# Fitting a minibinder to the helical surface of FliS

The chemical problem with this site on FliS, a flagellar secretion chaperone from Phycisphaerae, is that its helices mix leucines and aromatic rings with charged side chains. A binder has to cover the greasy patches while leaving those charges either water or a partner.

Target sequence: MNQQAAENYLKIKVFTATPEQLQMMLYDGAIRFSEQARTALANRNYEQSYNLISRAQKIIAELSCGLKHDLSPELCGRLAALYNYVYRKLIEANVDRRVESLDEALAILRYQRETWAMLLDKLGREKAKAAAAGLDLPEPDGRMEASISMQG

Starting 64-residue minibinder: MSDKDKTPEERREAIADRVGLPPPTPADLKEFQRRNGGKLPYSDKAPKEVIRLAYFGEDDEDDD

Predicted starting complex, target first:
């Protein structure tokens, strides 16, 4: 029940997530697996480290493969460069068993997570304010049924 | 110099040096979204499959 319940909750979260939230979950997953791999590698648990790095690599490959270059070749190229760098560092961590390569990958992933968290937080705050306004919560503008105002 | 001690701009420069291109900022992504009808520069198709495979360890064996 407890592990299965947590797994079921995560599956429901994935099913109901917006594309922006799914992207955030990919970053979170890549970071978690890389952090766990770092701990495993530092403890010389090479099989565990390899398996965790493989999970992170699958996420990074998806991030890179899912880029819509036709919408903005320049922006997507910048994102692809980040993901290619991370992927290479994950390979190095496996091949050379170097914790430092994981730290370098994590630095990039954490920066990207922060970037997307700032964007997602703005979108989520706008959504939450709209939902709160629809639930008849106090608003500075005071109009719920006629119009909904977003607070900054 | 650790990432904790850097300004956001210094972190971005350090990443650009390592990666070869400057990473997008939150402003870049917001502007992209505004120009593209709310879309971000990624596919919405594959994340469920990747989350399933990466988080739960599932393969093609589900069909067995």
């Amino acid at each position: 029940m407890n592990q299965q319940a947590a797994e079921n909750y995560l599956k429901i979260k994935v099913f109901t997530a917006t594309p922006e939230q799914l992207q955030m979950m990919l970053y979170d997953g890549a970071i978690r697996f890389s952090e766990q791999a770092r701990t495993a590698l530092a403890n010389r648990n090479y099989e565990q480290s390899y398996n965790l790095i493989s999970r992170a690599q699958k996420i990074i490959a998806e991030l890179s493969c899912g880029l819509k270059h036709d919408l903005s070749p320049e922006l997507c190229g910048r994102l692809a460069a980040l993901y290619n760098y991370v992927y290479r560092k994950l390979i190095e961590a496996n091949v050379d068993r170097r914790v430092e390569s994981l730290d370098e990958a994590l630095a990039i992933l954490r920066y990207q997570r922060e970037t997307w968290a700032m964007l997602l937080d703005k979108l989520g705050r706008e959504k939450a304010k709209a939902a709160a306004a629809g639930l008849d919560l106090p608003e500075p503008d005071g109009r719920m049924e006629a119009s909904i105002s977003m607070q900054g | 110099m650790s990432d904790k001690d850097k300004t956001p701009e210094e972190r971005r420069e350090a990443i650009a040096d390592r990666v070869g291109l400057p990473p997008p900022t939150p402003a870049d992504l917001k502007e992209f979204q505004r120009r593209n009808g709310g879309k971000l520069p990624y596919s919405d198709k594959a994340p469920k499959e990747v989350i399933r495979l990466a988080y739960f360890g599932e393969d093609d064996e589900d069909d067995d």

All structures and binding effects here are computed, and none is measured at the bench. Substitutions are always in the binder, and each mutant is built from and compared with the reference, meaning the best design so far.

## 1. Ile15Lys/Leu21Phe

Introducing Ile15Lys/Leu21Phe sharply lowers predicted affinity. In the reference, Ile15 on the binder's first helix rests against target Ile108 and Tyr111, while loop residue Leu21 meets target Arg78 and Ala81. The mutant cannot be placed reliably. A charge in a hydrophobic patch is a plausible cause, but so is the bulkier ring. The start remains the reference.

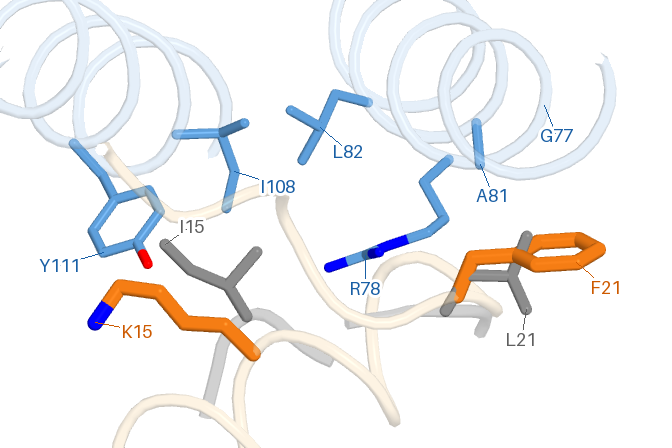
Ile15Lys/Leu21Phe near target Arg78, Ala81, Ile108 and Tyr111, with old side chains gray, new ones orange and target residues blue. Each close-up shows one of several predicted models, with close polar atoms joined by dashes; the discussion ignores those that don't recur across predictions.

## 2. Val50Lys

With Val50Lys, modelled binding holds steady. Val50, in the binder's third helix, touches target Leu26 and Glu62, and lysine keeps only Glu62. Having an acid nearby may offset the lost hydrophobic packing, although no salt bridge appears. Valine stays.

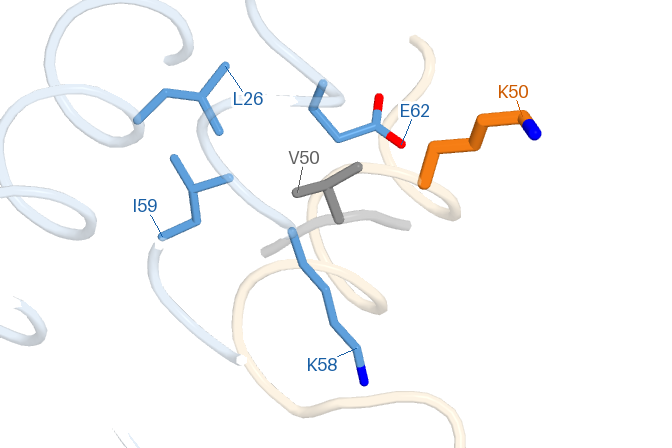
Val50Lys with target Leu26, Lys58, Ile59 and Glu62.

## 3. Ile15Val/Glu49Lys

The predicted effect of Ile15Val/Glu49Lys on binding is favorable. Valine preserves the packing against target Ile108 and Tyr111. In the third helix, Glu49 has no lasting partner, whereas lysine forms a salt bridge with target Glu62. That pairing is a tempting explanation, but neither substitution is tested alone, and binder Arg18 loses its bridge to target Glu104. Both substitutions enter the reference.

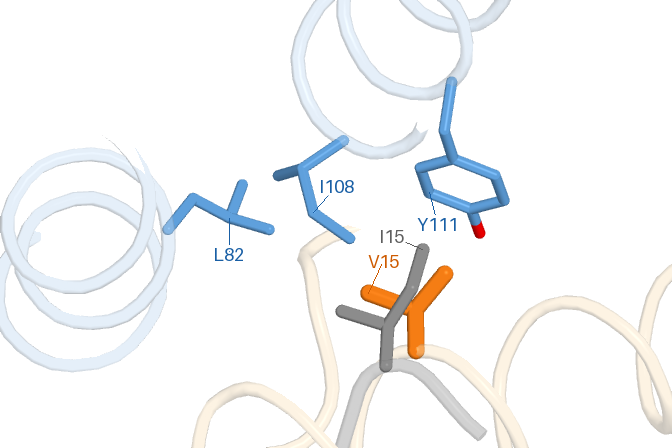
Ile15Val with target Leu82, Ile108 and Tyr111.

## 4. Asn36His/Ala54Asp

Following Asn36His/Ala54Asp, the complex is predicted to be far less stable, with no dependable binding geometry. In the reference, second-helix Asn36 makes no steady contact, while third-helix Ala54 sits against target Leu26. Burying a carboxylate where a methyl group fits is the likelier problem, though histidine cannot be cleared. Neither is kept.

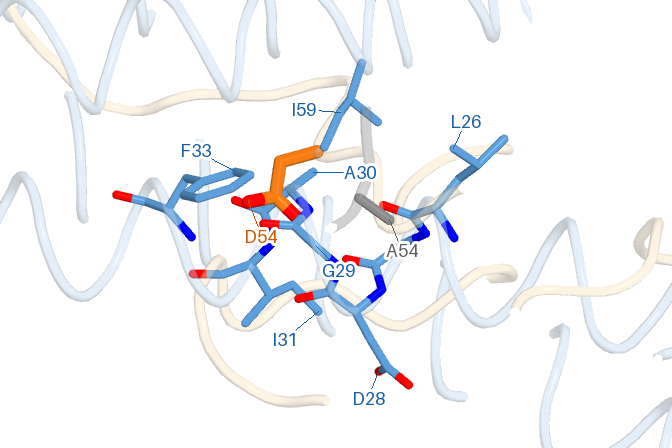
Ala54Asp, overlaid on the reference pose, with target Leu26, Gly29 and Ile59.

## 5. Val15Ile/Lys45Leu

Val15Ile/Lys45Leu shows essentially no change in computed affinity. The restored isoleucine touches the same target residues as valine. At binder position 45, in the third helix, leucine keeps target Leu26 and adds Leu22 and Glu62, yet the wider contact brings no evident benefit in this pair. The reference stands.

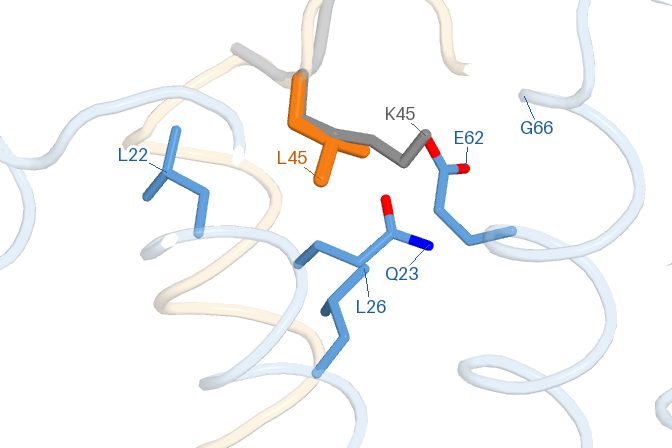
Lys45Leu with target Leu22, Leu26 and Glu62.

## 6. Pro22Lys

Introducing Pro22Lys leaves predicted affinity about where it is. This loop residue hydrogen-bonds to target Arg78 through its backbone both before and after, which probably explains why the side chain matters little. Proline is retained.

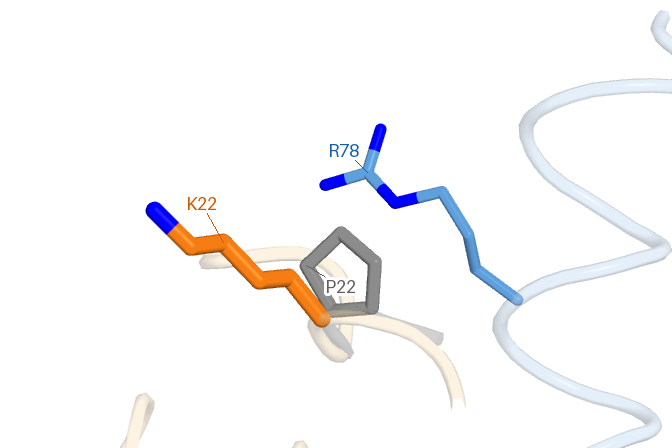
Pro22Lys beside target Arg78.

## 7. Leu29Pro

With Leu29Pro, modelled binding drops steeply. Leu29 in the binder's second helix lies against target Trp116 and Leu119, and the mutant has no trustworthy placement. Proline shortens the hydrophobic reach and removes a backbone NH, so it may damage both the contact and the helix. Leucine stays.

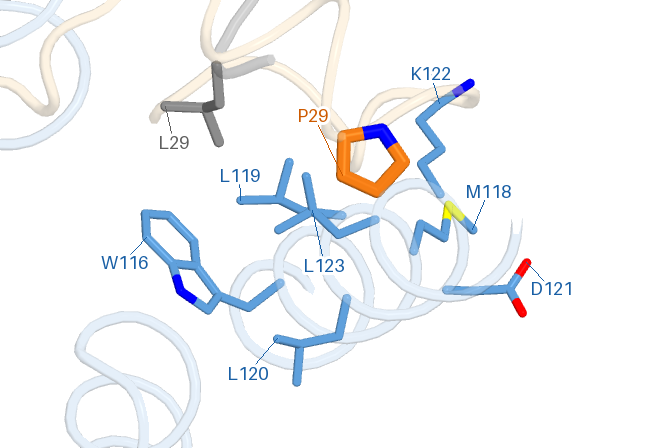
Leu29Pro, overlaid on the reference pose, with target Trp116 and Leu119.

## 8. Pro24Glu/Lys30His

The computed effect of Pro24Glu/Lys30His on binding is strongly unfavorable. Loop residue Pro24 nestles among target Leu75, Arg78 and Leu79, and second-helix Lys30 lies along target Lys122 and Leu123. Glutamate may suit the leucines poorly and loosen the loop, but with two changes and no credible docked structure, the cause stays open. Both are dropped.

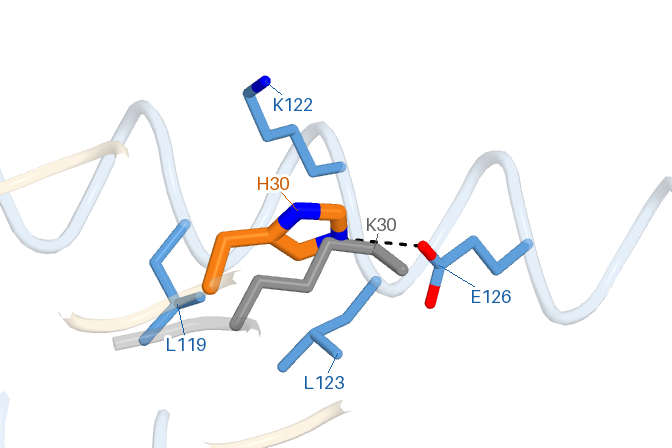
Lys30His with target Leu119, Lys122, Leu123 and Glu126.

## 9. Pro47Phe

Following Pro47Phe, the modelled complex is more stable. Proline at this third-helix position touches only target Val14, while phenylalanine reaches Leu22, Gln23, Leu26 and Glu62. The ring probably covers the leucine patch well enough to outweigh the loss of binder Lys49's salt bridge. Phe47 joins the reference.

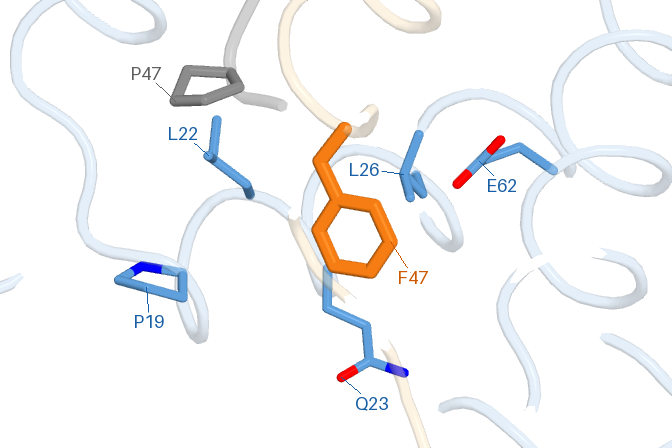
Pro47Phe, with the old binder overlaid on the new pose, near target Leu22, Gln23, Leu26 and Glu62.

## 10. Val50Leu

Val50Leu gives a large loss in predicted affinity. Valine now contacts target Ile59 and Glu62, and leucine trades Ile59 for Leu26, which binder Phe47 also touches. Both side chains are hydrophobic, so crowding is the natural suspect. The reference is unchanged.

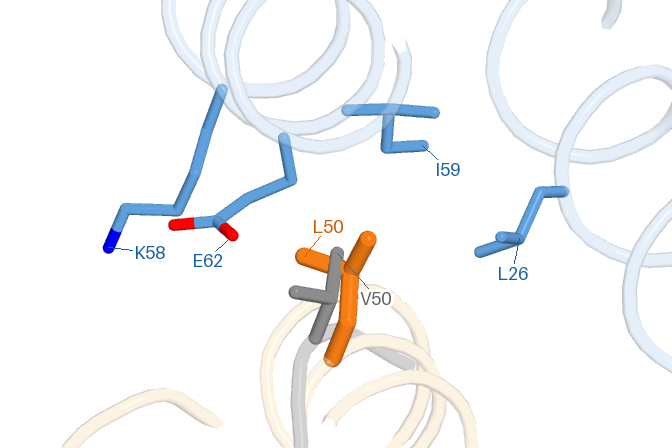
Val50Leu with target Leu26, Ile59 and Glu62.

## 11. Val50Lys

Introducing Val50Lys into this reference greatly lowers expected affinity. Lysine also swaps target Ile59 for Leu26, and adds a hydrogen bond to the backbone of Glu62. The same substitution is neutral in mutant 2, which suggests that Phe47 takes up room a long side chain needs, although positions 15 and 49 also differ. Lysine is not kept.

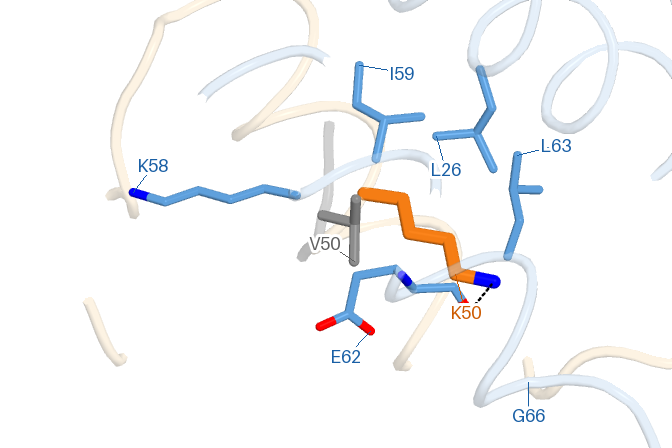
Val50Lys with target Leu26, Ile59, Glu62 and Leu63.

## 12. Asp44Leu

With Asp44Leu, binding drops in the model. Either residue touches target Pro19, so the direct contact does not explain it. Aspartate often stabilizes the beginning of a helix, and it may do that for the binder's third. Asp44 stays.

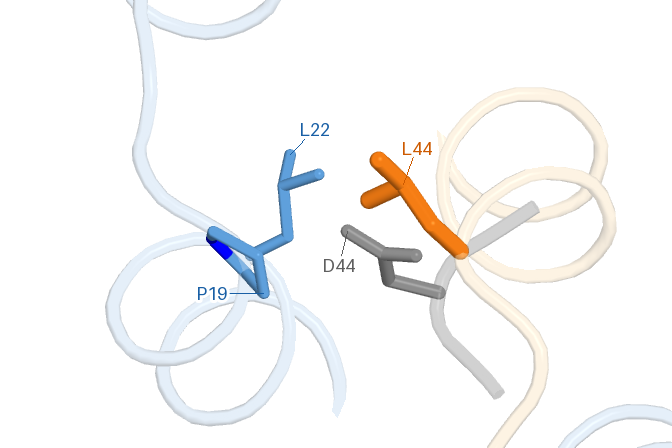
Asp44Leu with target Pro19 and Leu22.

## 13. Arg12Gln

The predicted effect of Arg12Gln on binding is negligible. First-helix Arg12 sits near the like charge of target Arg78, while glutamine only grazes Arg78 and Tyr111. Any repulsion is presumably mild, perhaps screened by water. Arginine remains.

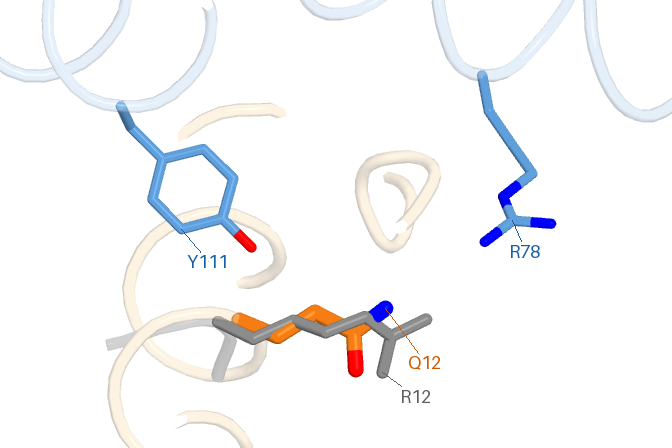
Arg12Gln with target Arg78 and Tyr111.

## 14. Ser43Val/Phe56Ile

Following Ser43Val/Phe56Ile, the computed complex is less stable. In the loop, valine keeps serine's backbone hydrogen bond to target Gly66 and adds contact with Lys68. Third-helix Phe56 spans target Glu7, Leu10 and Lys11, but isoleucine misses Lys11. Reduced coverage could be responsible, as could a branched residue straining the loop. Neither is carried forward.

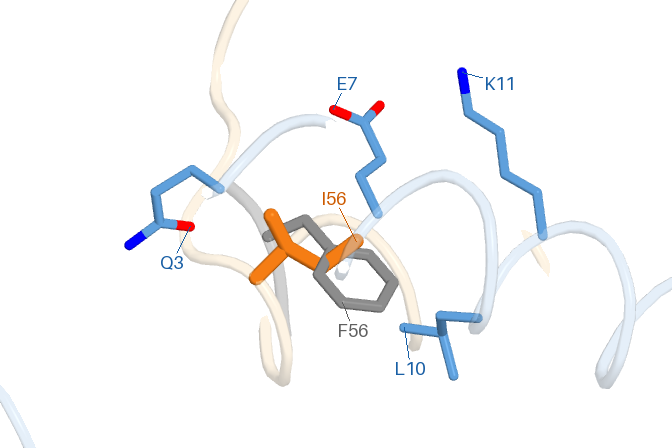
Phe56Ile with target Glu7, Leu10 and Lys11.

## 15. Val50Ala

Val50Ala gives a gain in predicted affinity. Its contacts move from target Ile59 and Glu62 to Leu26 and Leu63, and binder Pro41 and Tyr42 pick up target Leu67 and Leu63, respectively. A small side chain plausibly lets the helix settle with Phe47 in place. Phe47 loses target Glu62 here just as in mutants 10 and 11, so that contact cannot explain the opposite outcomes. Ala50 enters the reference.

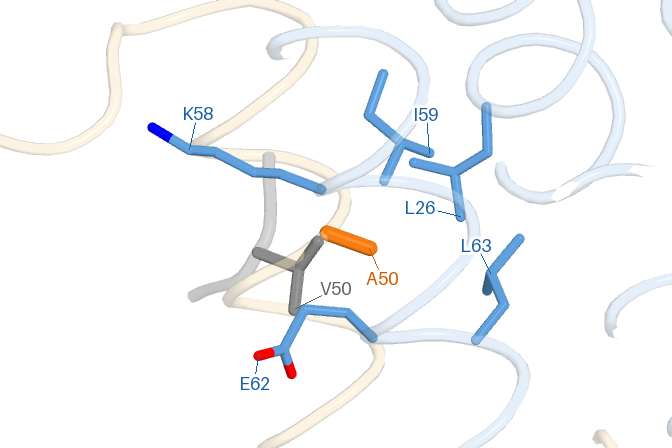
Val50Ala with target Leu26, Ile59, Glu62 and Leu63.

## 16. Arg18Ile

Introducing Arg18Ile keeps modelled affinity about level. Both side chains lean from the first helix onto target Tyr85, suggesting that nonpolar contact is enough here and the charge is dispensable. The reference keeps arginine.

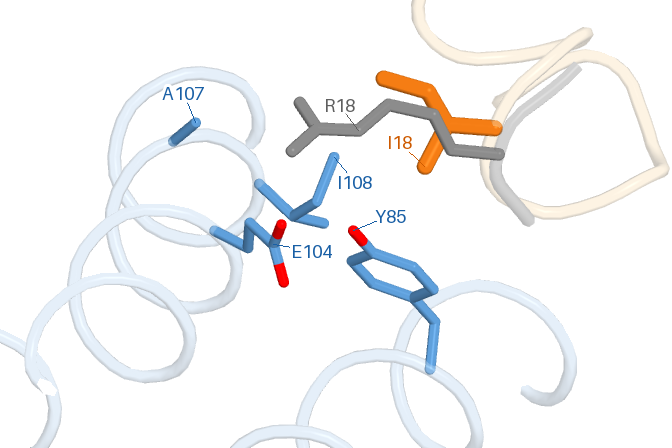
Arg18Ile with target Tyr85, Glu104 and Ile108.

## 17. Ile51Phe/Asp64Thr

With Ile51Phe/Asp64Thr, predicted binding holds steady. Third-helix Ile51 already covers target Val14, Leu22 and Leu26, and phenylalanine adds Met25, perhaps with little surface left to bury. The binder's terminal residue 64 has no stable contact in either form. Neither substitution is adopted.

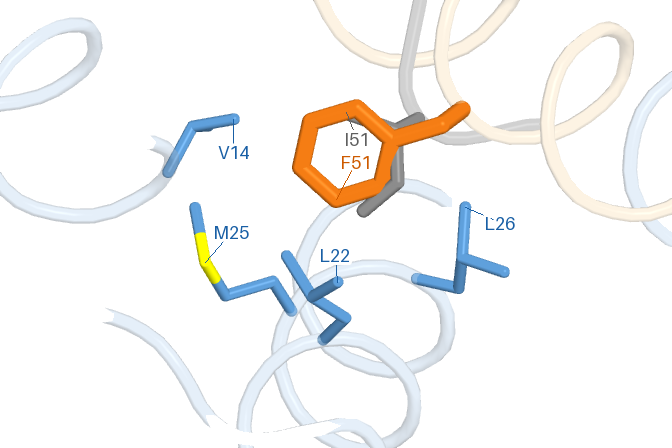
Ile51Phe with target Val14, Leu22, Met25 and Leu26.

## What FliS wants from a binder

The best design is mutant 15, which carries Ile15Val/Pro47Phe/Glu49Lys/Val50Ala. Its interface is modelled with confidence, and its predicted binding is far better than the start's.

Final sequence: MSDKDKTPEERREAVADRVGLPPPTPADLKEFQRRNGGKLPYSDKAFKKAIRLAYFGEDDEDDD

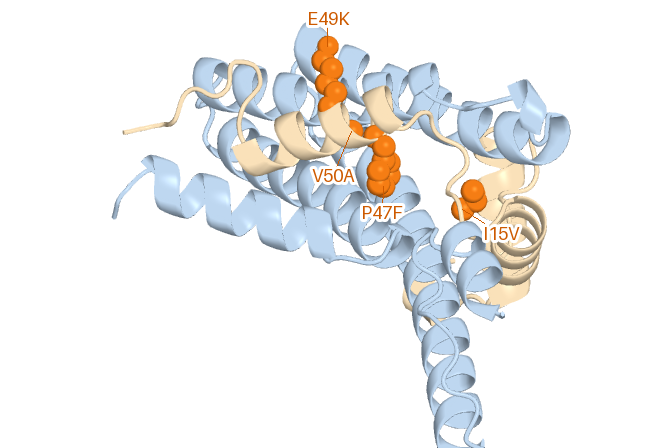
The whole final complex, with the target pale blue, the binder pale orange and side chains that differ from the start as orange spheres.

The predictions most clearly favor a large and a small side chain together on the binder's third helix: phenylalanine at 47 over target Leu22 and Leu26, and alanine at 50 against Leu26 and Leu63. They also favor keeping leucine at 29, by target Trp116, and aspartate at 44.

Paired substitutions give less certain support for an aliphatic residue at binder position 15, leucine at 21, proline at 24, alanine at 54, an aromatic ring at 56, and lysine at 49 facing target Glu62. Binder positions 12, 18, 22 and 51 tolerate the replacements tried.

The models argue against long side chains at 50 alongside Phe47, proline at 29 and, more tentatively, new charges pointing into hydrophobic patches. Extra contacts alone do not reliably raise predicted affinity, so judge each side chain by the room its neighbors leave it.